The binder covers a largely helical surface of an MmcQ/YjbR family DNA-binding protein from Clostridia, where a patch of hydrophobic side chains is bordered by acidic ones. The starting design, an 89-residue minibinder, lays two helices across this surface and touches its edge with a third.

Target: MNRQNVIEYIKGEFGVSEEHLWMSYPDYIVFRNGRNKKWFAVVMDVEKQKLGLNGTDRVDVINLKCDPMFIGSLRLNNGYLPAYHMSKDKWISVLLDGTVPENEIKDLIHFSYELIDKKR

Starting design: MSKSEKSLVKILRRHAKSDSDDHRQAIMIFIALRRILKRLEDSKENKKIKKELKKILKDYGFDPKEAALSKAQIKDLKKAGKKILKKLE

Here is the predicted structure of the unmutated complex.
């Protein structure tokens, strides 16, 4: 699942629009719950060295809110990283380069949305 | 059910009924089960299912040092997931 696929999926699945909140980072995208305005996904284009990865090229990542109980276990798997630019105890970074299966990324997006969706 | 509750149940169903014994699927099952537990109301009807969920989550323990469950643990987790699904339906 790549950057464009994940953006289209989130827009269609949750009926939300991308927001650009940083002038210095025009390609960074935030998705919010439309009711409570809380963030559940941040899509970024990041230099690999800033993620602790080998190479000088950039890679797309999605930051998702994650139950702190499972962040450690997820990060032991290929394609998962400590959250870039956000709280590492509440968020996780997921590579959008095909390393993580598409359905797994979709599940994690739904989990992130659920964590901030407090309608009940 | 809310969209989030429907998503949790759908995710749990897909992974619990899968023929694959993938440890990454097991992580998804655990996440779904924990979130379902957190959203279940404290009621007499839910008392037994909440106790069972707490036992499942405790018995498998989420040790961040361990990336994988054994095949036997995955099979037991899937069986527990199916049992929870049946009680929610």
């Amino acid at each position: 699942m790549n950057r464009q696929n994940v953006i289209e999926y989130i827009k269609g699945e949750f009926g939300v629009s991308e927001e650009h909140l940083w002038m210095s980072y025009p390609d960074y995208i935030v998705f919010r719950n439309g009711r409570n305005k809380k963030w559940f996904a941040v899509v970024m284009d990041v230099e690999k060295q800033k993620l602790g990865l080998n190479g000088t090229d950039r890679v797309d990542v999605i930051n998702l809110k994650c139950d702190p109980m499972f962040i450690g276990s997820l990060r032991l798997n290929n394609g998962y990283l400590p959250a870039y630019h956000m709280s590492k105890d509440k968020w996780i970074s997921v590579l959008l380069d095909g390393t993580v299966p598409e359905n797994e990324i979709k599940d994690l997006i739904h989990f992130s949305y659920e964590l901030i969706d407090k309608k009940r | 059910m809310s969209k989030s509750e429907k998503s949790l149940v759908k995710i749990l169903r897909r992974h619990a009924k899968s023929d694959s014994d993938d440890h990454r699927q097991a992580i998804m099952i655990f996440i779904a089960l924990r979130r379902i537990l957190k959203r279940l109301e404290d009621s007499k009807e839910n008392k037994k299912i909440k106790k069972e969920l707490k036992k499942i989550l405790k018995d498998y323990g989420f040790d961040p040092k361990e990336a994988a469950l054994s095949k036997a643990q995955i099979k037991d987790l899937k069986k527990a997931g199916k049992k929870i699904l049946k009680k929610l339906e």

All structures and effects on binding here come from computation, and none from experiment. Each variant is built from and compared with the working design, the best so far. Substitutions are always in the binder.

## Variant 1: S4F, R24K, Q73E

In the first helix, S4 lies against target E114 and hydrogen-bonds to D117. In the second, R24 touches target N77 and forms a salt bridge with E104. Q73 has no stable contact with the target.

The variant scores far below the starting design. K24 keeps the salt bridge, while F4 trades the hydrogen bond for contact with target Y113 and D117. These modest changes do not explain so large a drop.

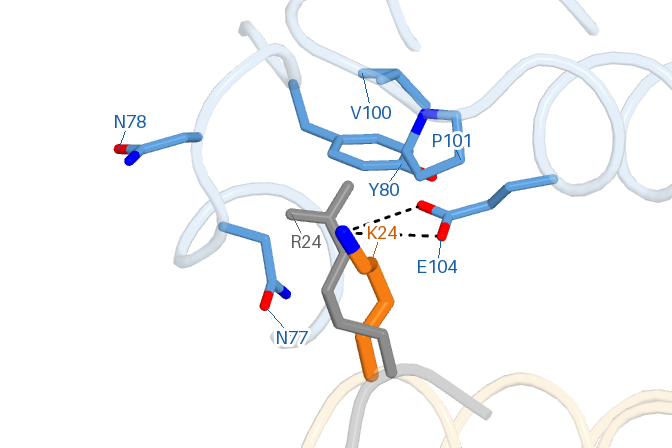
R24K near target N77 and E104, with the old side chain in gray, the new one in orange and target residues in blue. Dashes in these pictures mark polar contacts in a single prediction; the text counts only contacts that most of the models share.

## Variant 2: R34N, R35M

These second-helix arginines form salt bridges, R34 with target D67 and R35 with E114. They also lie against target M69 and F70, and L115, respectively.

This pair is predicted to bind more weakly. N34 touches only target F70, and M35 adds contact with F111 but carries no charge. Although binder K38 takes over the pairing with D67, the lost charges probably hurt on this acidic surface.

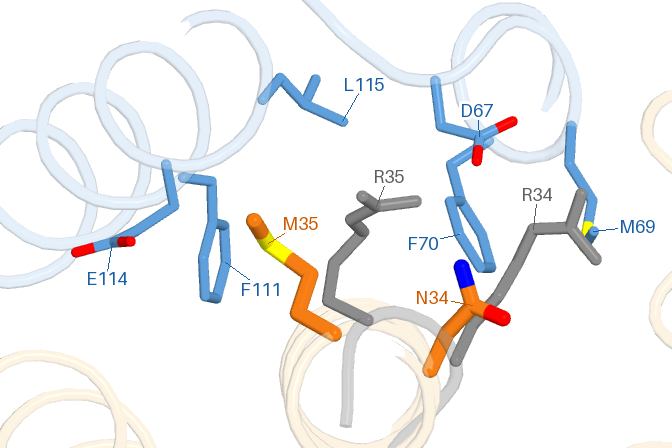
R34N and R35M among target D67, F70 and E114.

## Variant 3: S4F, I49V, G61L

The serine that hydrogen-bonds to target D117 again becomes phenylalanine. I49 and G61, in the third helix, make no lasting target contact.

The result is inferior by the score. F4 again rests on target Y113, and binder S7 loses its hold on H110. The ring may shift the first helix, though the other substitutions could also matter.

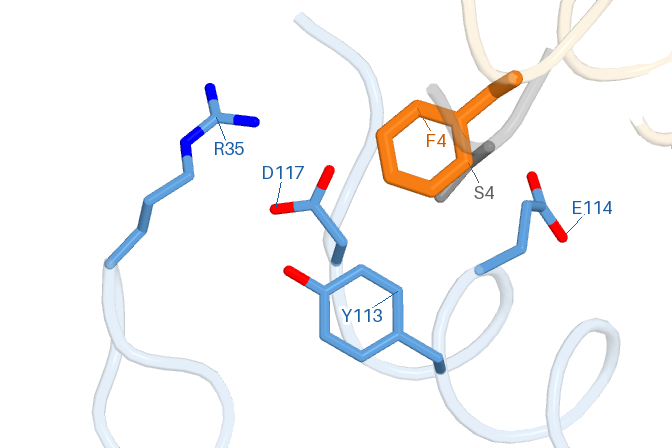
S4F beside target Y113, E114 and D117.

## Variant 4: S7T, M28F

S7 hydrogen-bonds to target H110, and M28, in the second helix, sits against target E104 and L108.

Predicted binding is weaker. F28 reaches further, to target D107 and F111, but T7 lacks the hydrogen bond and binder S4 loses its contacts. The loosened first helix may outweigh the added packing.

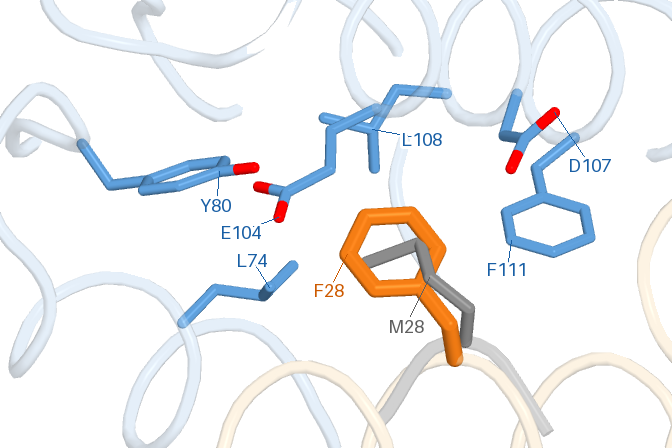
M28F among target E104, D107, L108 and F111.

## Variant 5: M28F, I31Y, P64V

M28F returns, at the position touching target E104 and L108. I31 sits against target F70 and F111, and P64, in the third helix, touches target G72.

This variant is predicted to bind more tightly and becomes the working design. F28 again reaches target F111, and V64 meets F70. Y31 keeps both aromatic neighbors and adds a hydrogen bond to the backbone of target D67. Tyrosine plausibly suits a hydrophobic patch with a polar edge, but the credit belongs to the set, since M28F also appeared in a weaker-scoring variant.

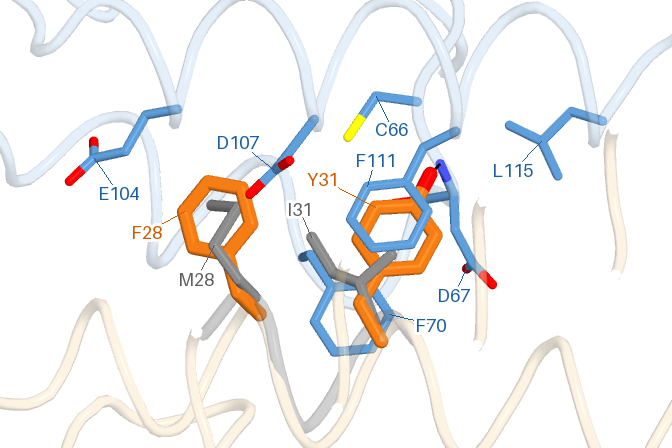
M28F and I31Y near target D67, F70 and F111.

## Variant 6: Y31R, R34E, V64L

Y31 and V64 both rest on target F70. Y31 also bonds to the backbone of target D67, whose side chain pairs with R34.

The variant falls far below the working design by the score, and no reliable bound structure emerges. Likely problems are a charge on the hydrophobic patch and a glutamate facing acidic D67.

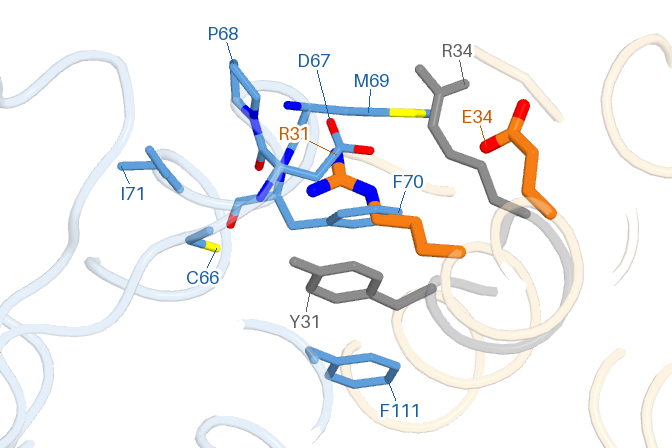
Y31R and R34E, overlaid on the earlier design's pose, near target D67, F70 and F111.

## Variant 7: I11R, K65V

I11, in the first helix, lies against target D107 and F111. K65, in the third, touches target M69.

The pair scores below the working design. R11 gains a salt bridge with target D107 and V65 still touches M69, but binder K3 loses its contacts with target E13. Binder R14 already pairs with D107, so another arginine may add little while displacing a useful hydrophobic side chain.

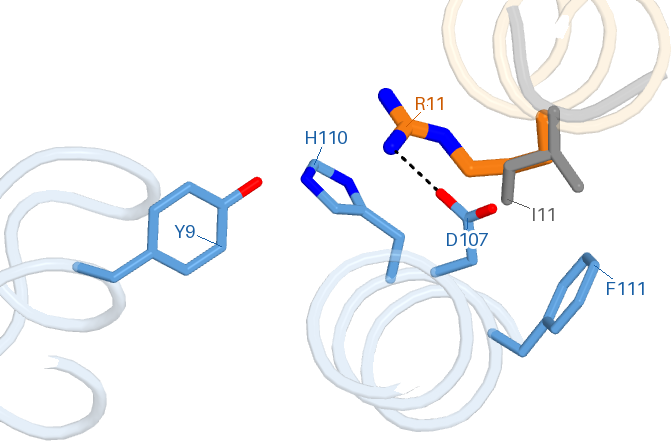
I11R beside target D107, H110 and F111.

## Variant 8: Y31L, R35P, E41Q

Y31 spans target D67, F70 and F111. R35 forms a salt bridge with target E114, and the loop residue E41 forms one with target K119.

Binding is predicted to be much weaker, and the binder cannot be placed with confidence. Proline probably distorts the second helix, and the substitutions also remove both charge pairs and the tyrosine hydroxyl.

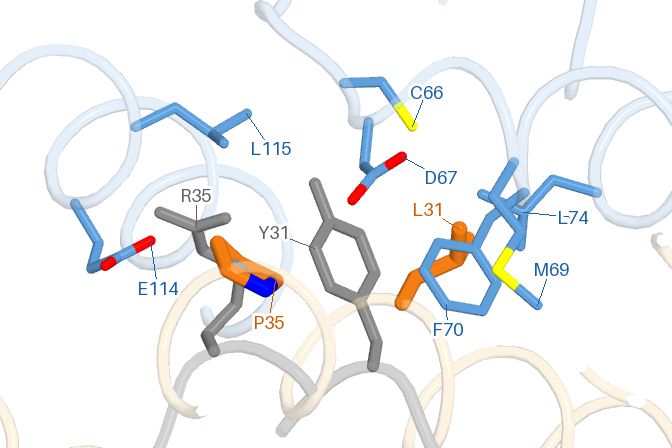
Y31L and R35P, superimposed on the earlier design's pose, near target D67, F70 and E114.

## Variant 9: R14F, R35Y, R39I

Each arginine pairs with target acid: R14 with D107, R35 with E114, and R39 with E114 and D117. R39 also hydrogen-bonds to target D117 and K119.

This combination is far inferior by the score. Binder F14 keeps only a contact with target N103, Y35 lies on F111, E114 and L115, and I39 merely grazes the surface. Hydrophobic contact apparently cannot replace these salt bridges as a group.

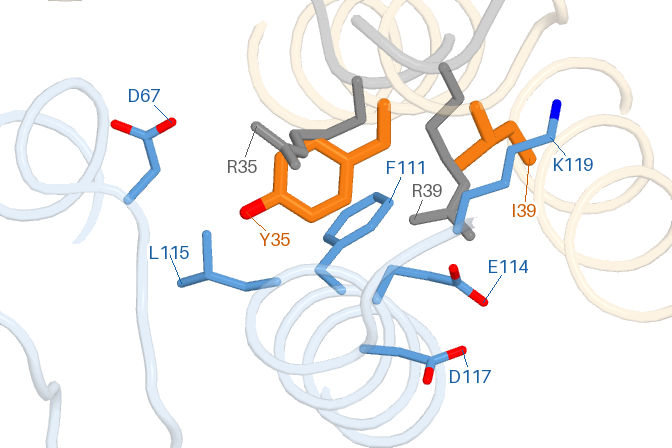
R35Y and R39I near target E114, D117 and K119.

## Variant 10: S4F, K65Q

S4 still hydrogen-bonds to target D117, and K65 touches target M69.

Predicted binding is about the same, so the working design stays. F4 rests on target Y113 as before, and Q65 remains against M69. S4F is therefore compatible with an unchanged score, though Q65 could be masking a cost.

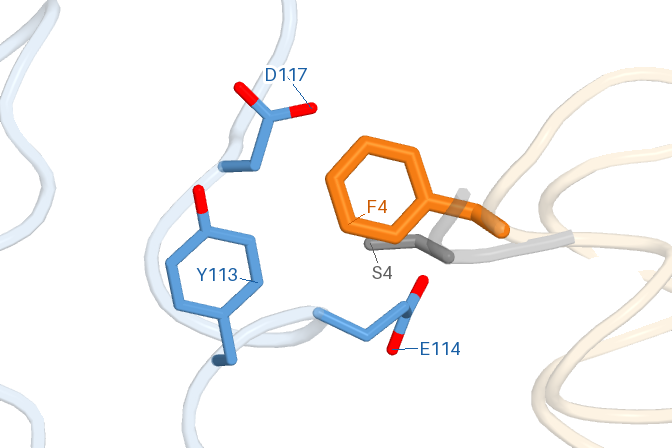
S4F against target Y113, E114 and D117.

## Variant 11: F30S, R34L

These second-helix residues both lie on target M69 and F70, and R34 also pairs with target D67.

The variant scores level with the working design, which is kept. S30 still touches F70, L34 covers both hydrophobic residues, and binder R35 picks up the salt bridge with D67. R34 may be replaceable when both its packing and its charge pairing are supplied another way.

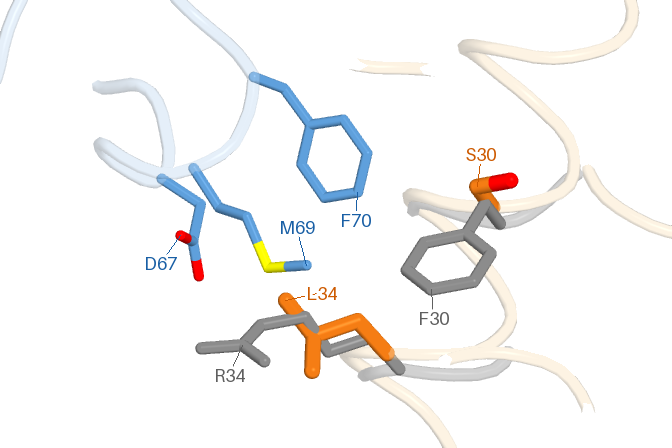
F30S and R34L beside target D67, M69 and F70.

## Variant 12: S7T, L8N

In the first helix, S7 hydrogen-bonds to target H110, and L8 sits against target F111 and E114.

The score shows no real change, and neither substitution is kept. T7 touches H110 without the bond, while N8 hydrogen-bonds to H110 and E114. These polar contacts may offset the lost packing.

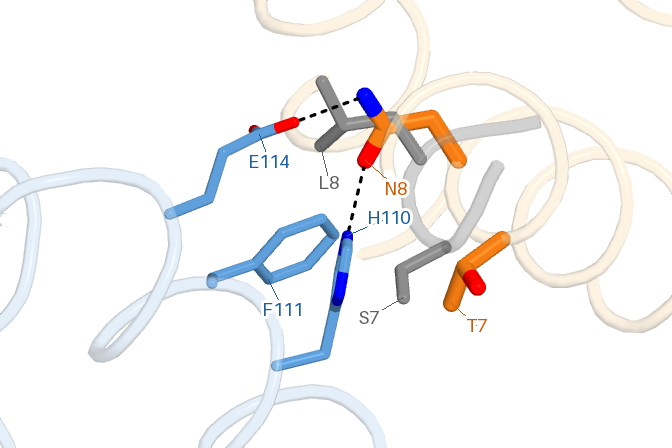
S7T and L8N near target H110, F111 and E114.

## Variant 13: R14E, I27Y, R39E

R14 pairs with target D107, and R39 with target E114 and D117. I27, in the second helix, fits against target F70, S73 and L74.

The variant is predicted to bind far more weakly and has no dependable modelled pose. Both glutamates would face acidic residues, making repulsion a likely cause. The bulkier Y27 may also crowd its site.

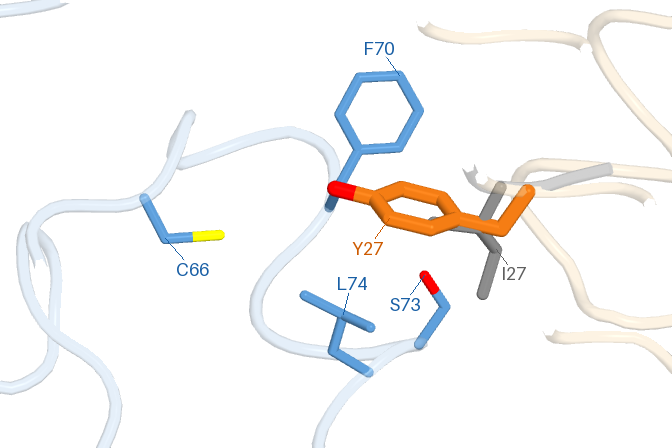
I27Y beside target F70, S73 and L74.

## Variant 14: R35Y, V64Y

R35 lies on target L115 and pairs with E114, while V64 touches target F70.

Together these substitutions score far below the working design. Y35 keeps the packing but loses the salt bridge, and Y64 extends to target M69. Every variant replacing R35 has scored lower, which suggests its charge matters, though it never changes alone.

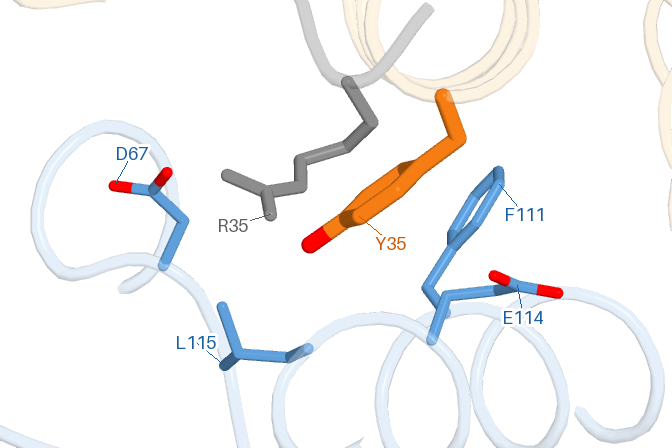
R35Y among target D67, F111, E114 and L115.

## Variant 15: L8N, R24K, I27T

L8 touches target F111 and E114, R24 pairs with target E104, and I27 contacts target F70, S73 and L74.

Predicted binding is essentially unchanged, and the working design stands. N8 again bonds to target H110 and E114, K24 preserves the salt bridge, and T27 retains F70 and L74. Lysine seems adequate here, so R24K alone is an unlikely explanation for variant 1.

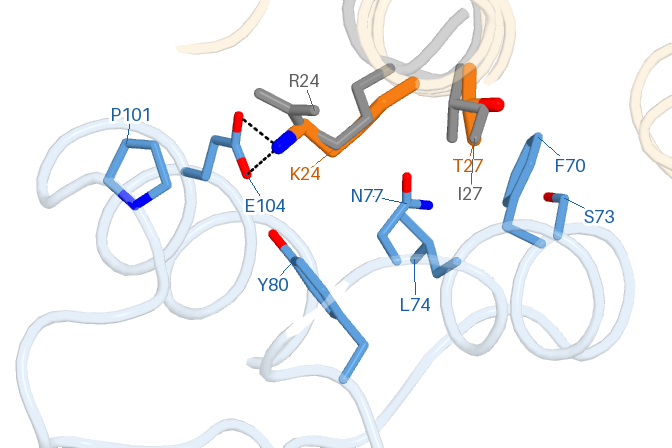
R24K and I27T near target F70, L74 and E104.

## Variant 16: F30L, K65Q

F30 lies on target M69 and F70, with K65 also touching M69.

The pair is superior by the score and becomes the working design. L30 keeps contact with F70, Q65 hydrogen-bonds to the backbone of M69, and binder R35 now pairs with target D67 as well as E114. Q65 made no such bond in variant 10, so the smaller residue at 30 may let it settle into place.

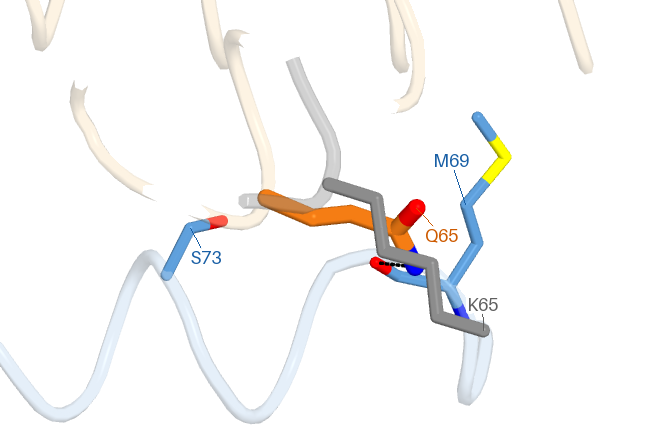
K65Q beside target M69 and S73.

## Variant 17: F28E, V64I

F28 nestles among target L74, L108 and F111, flanked by E104 and D107. V64 touches target F70.

The variant scores far below the working design, with no trustworthy bound arrangement. Glutamate would bury a negative charge between acidic residues, a likelier cause than the small change at 64, though the two are not separated.

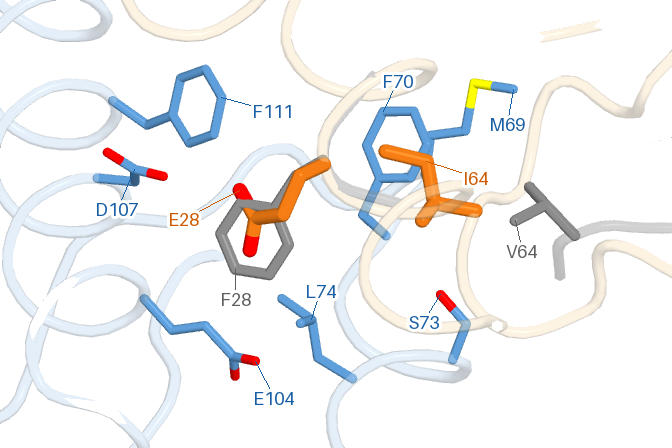
F28E and V64I, placed on the earlier design's pose, near target F70, E104, D107 and F111.

## What this target wants

The best design is variant 16, which carries M28F, F30L, I31Y, P64V and K65Q. It is predicted to bind more tightly than the starting design, with a confidently modelled interface.

Final design: MSKSEKSLVKILRRHAKSDSDDHRQAIFILYALRRILKRLEDSKENKKIKKELKKILKDYGFDVQEAALSKAQIKDLKKAGKKILKKLE

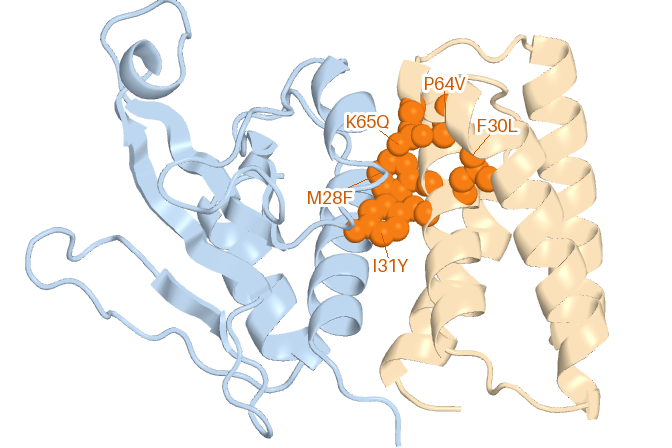
The final complex, with the target in pale blue, the binder in pale orange and side chains that differ from the start as orange spheres.

The predictions favor a hydrophobic center on target F70, L74, L108 and F111. The binder supplies it with aromatic F28 and Y31, the latter also bonding to the backbone of target D67, supported by I11, L30 and V64. Binder Q65, in combination with L30, adds a hydrogen bond to the backbone of target M69.

Around that center, they favor positive side chains facing the target's acids: R14 at D107, arginine or lysine at 24 for E104, R35 at D67 and E114, and R39 at E114. Binder positions 7, 8, 27 and 34 appear more flexible in the combinations tried.

The predictions argue against stripping or reversing the charges at binder positions 14, 35 and 39, placing charge at 28 or 31, and putting proline in the second helix. Each of these lessons rests on grouped substitutions, so the overall pattern is firmer than the verdict on any one residue.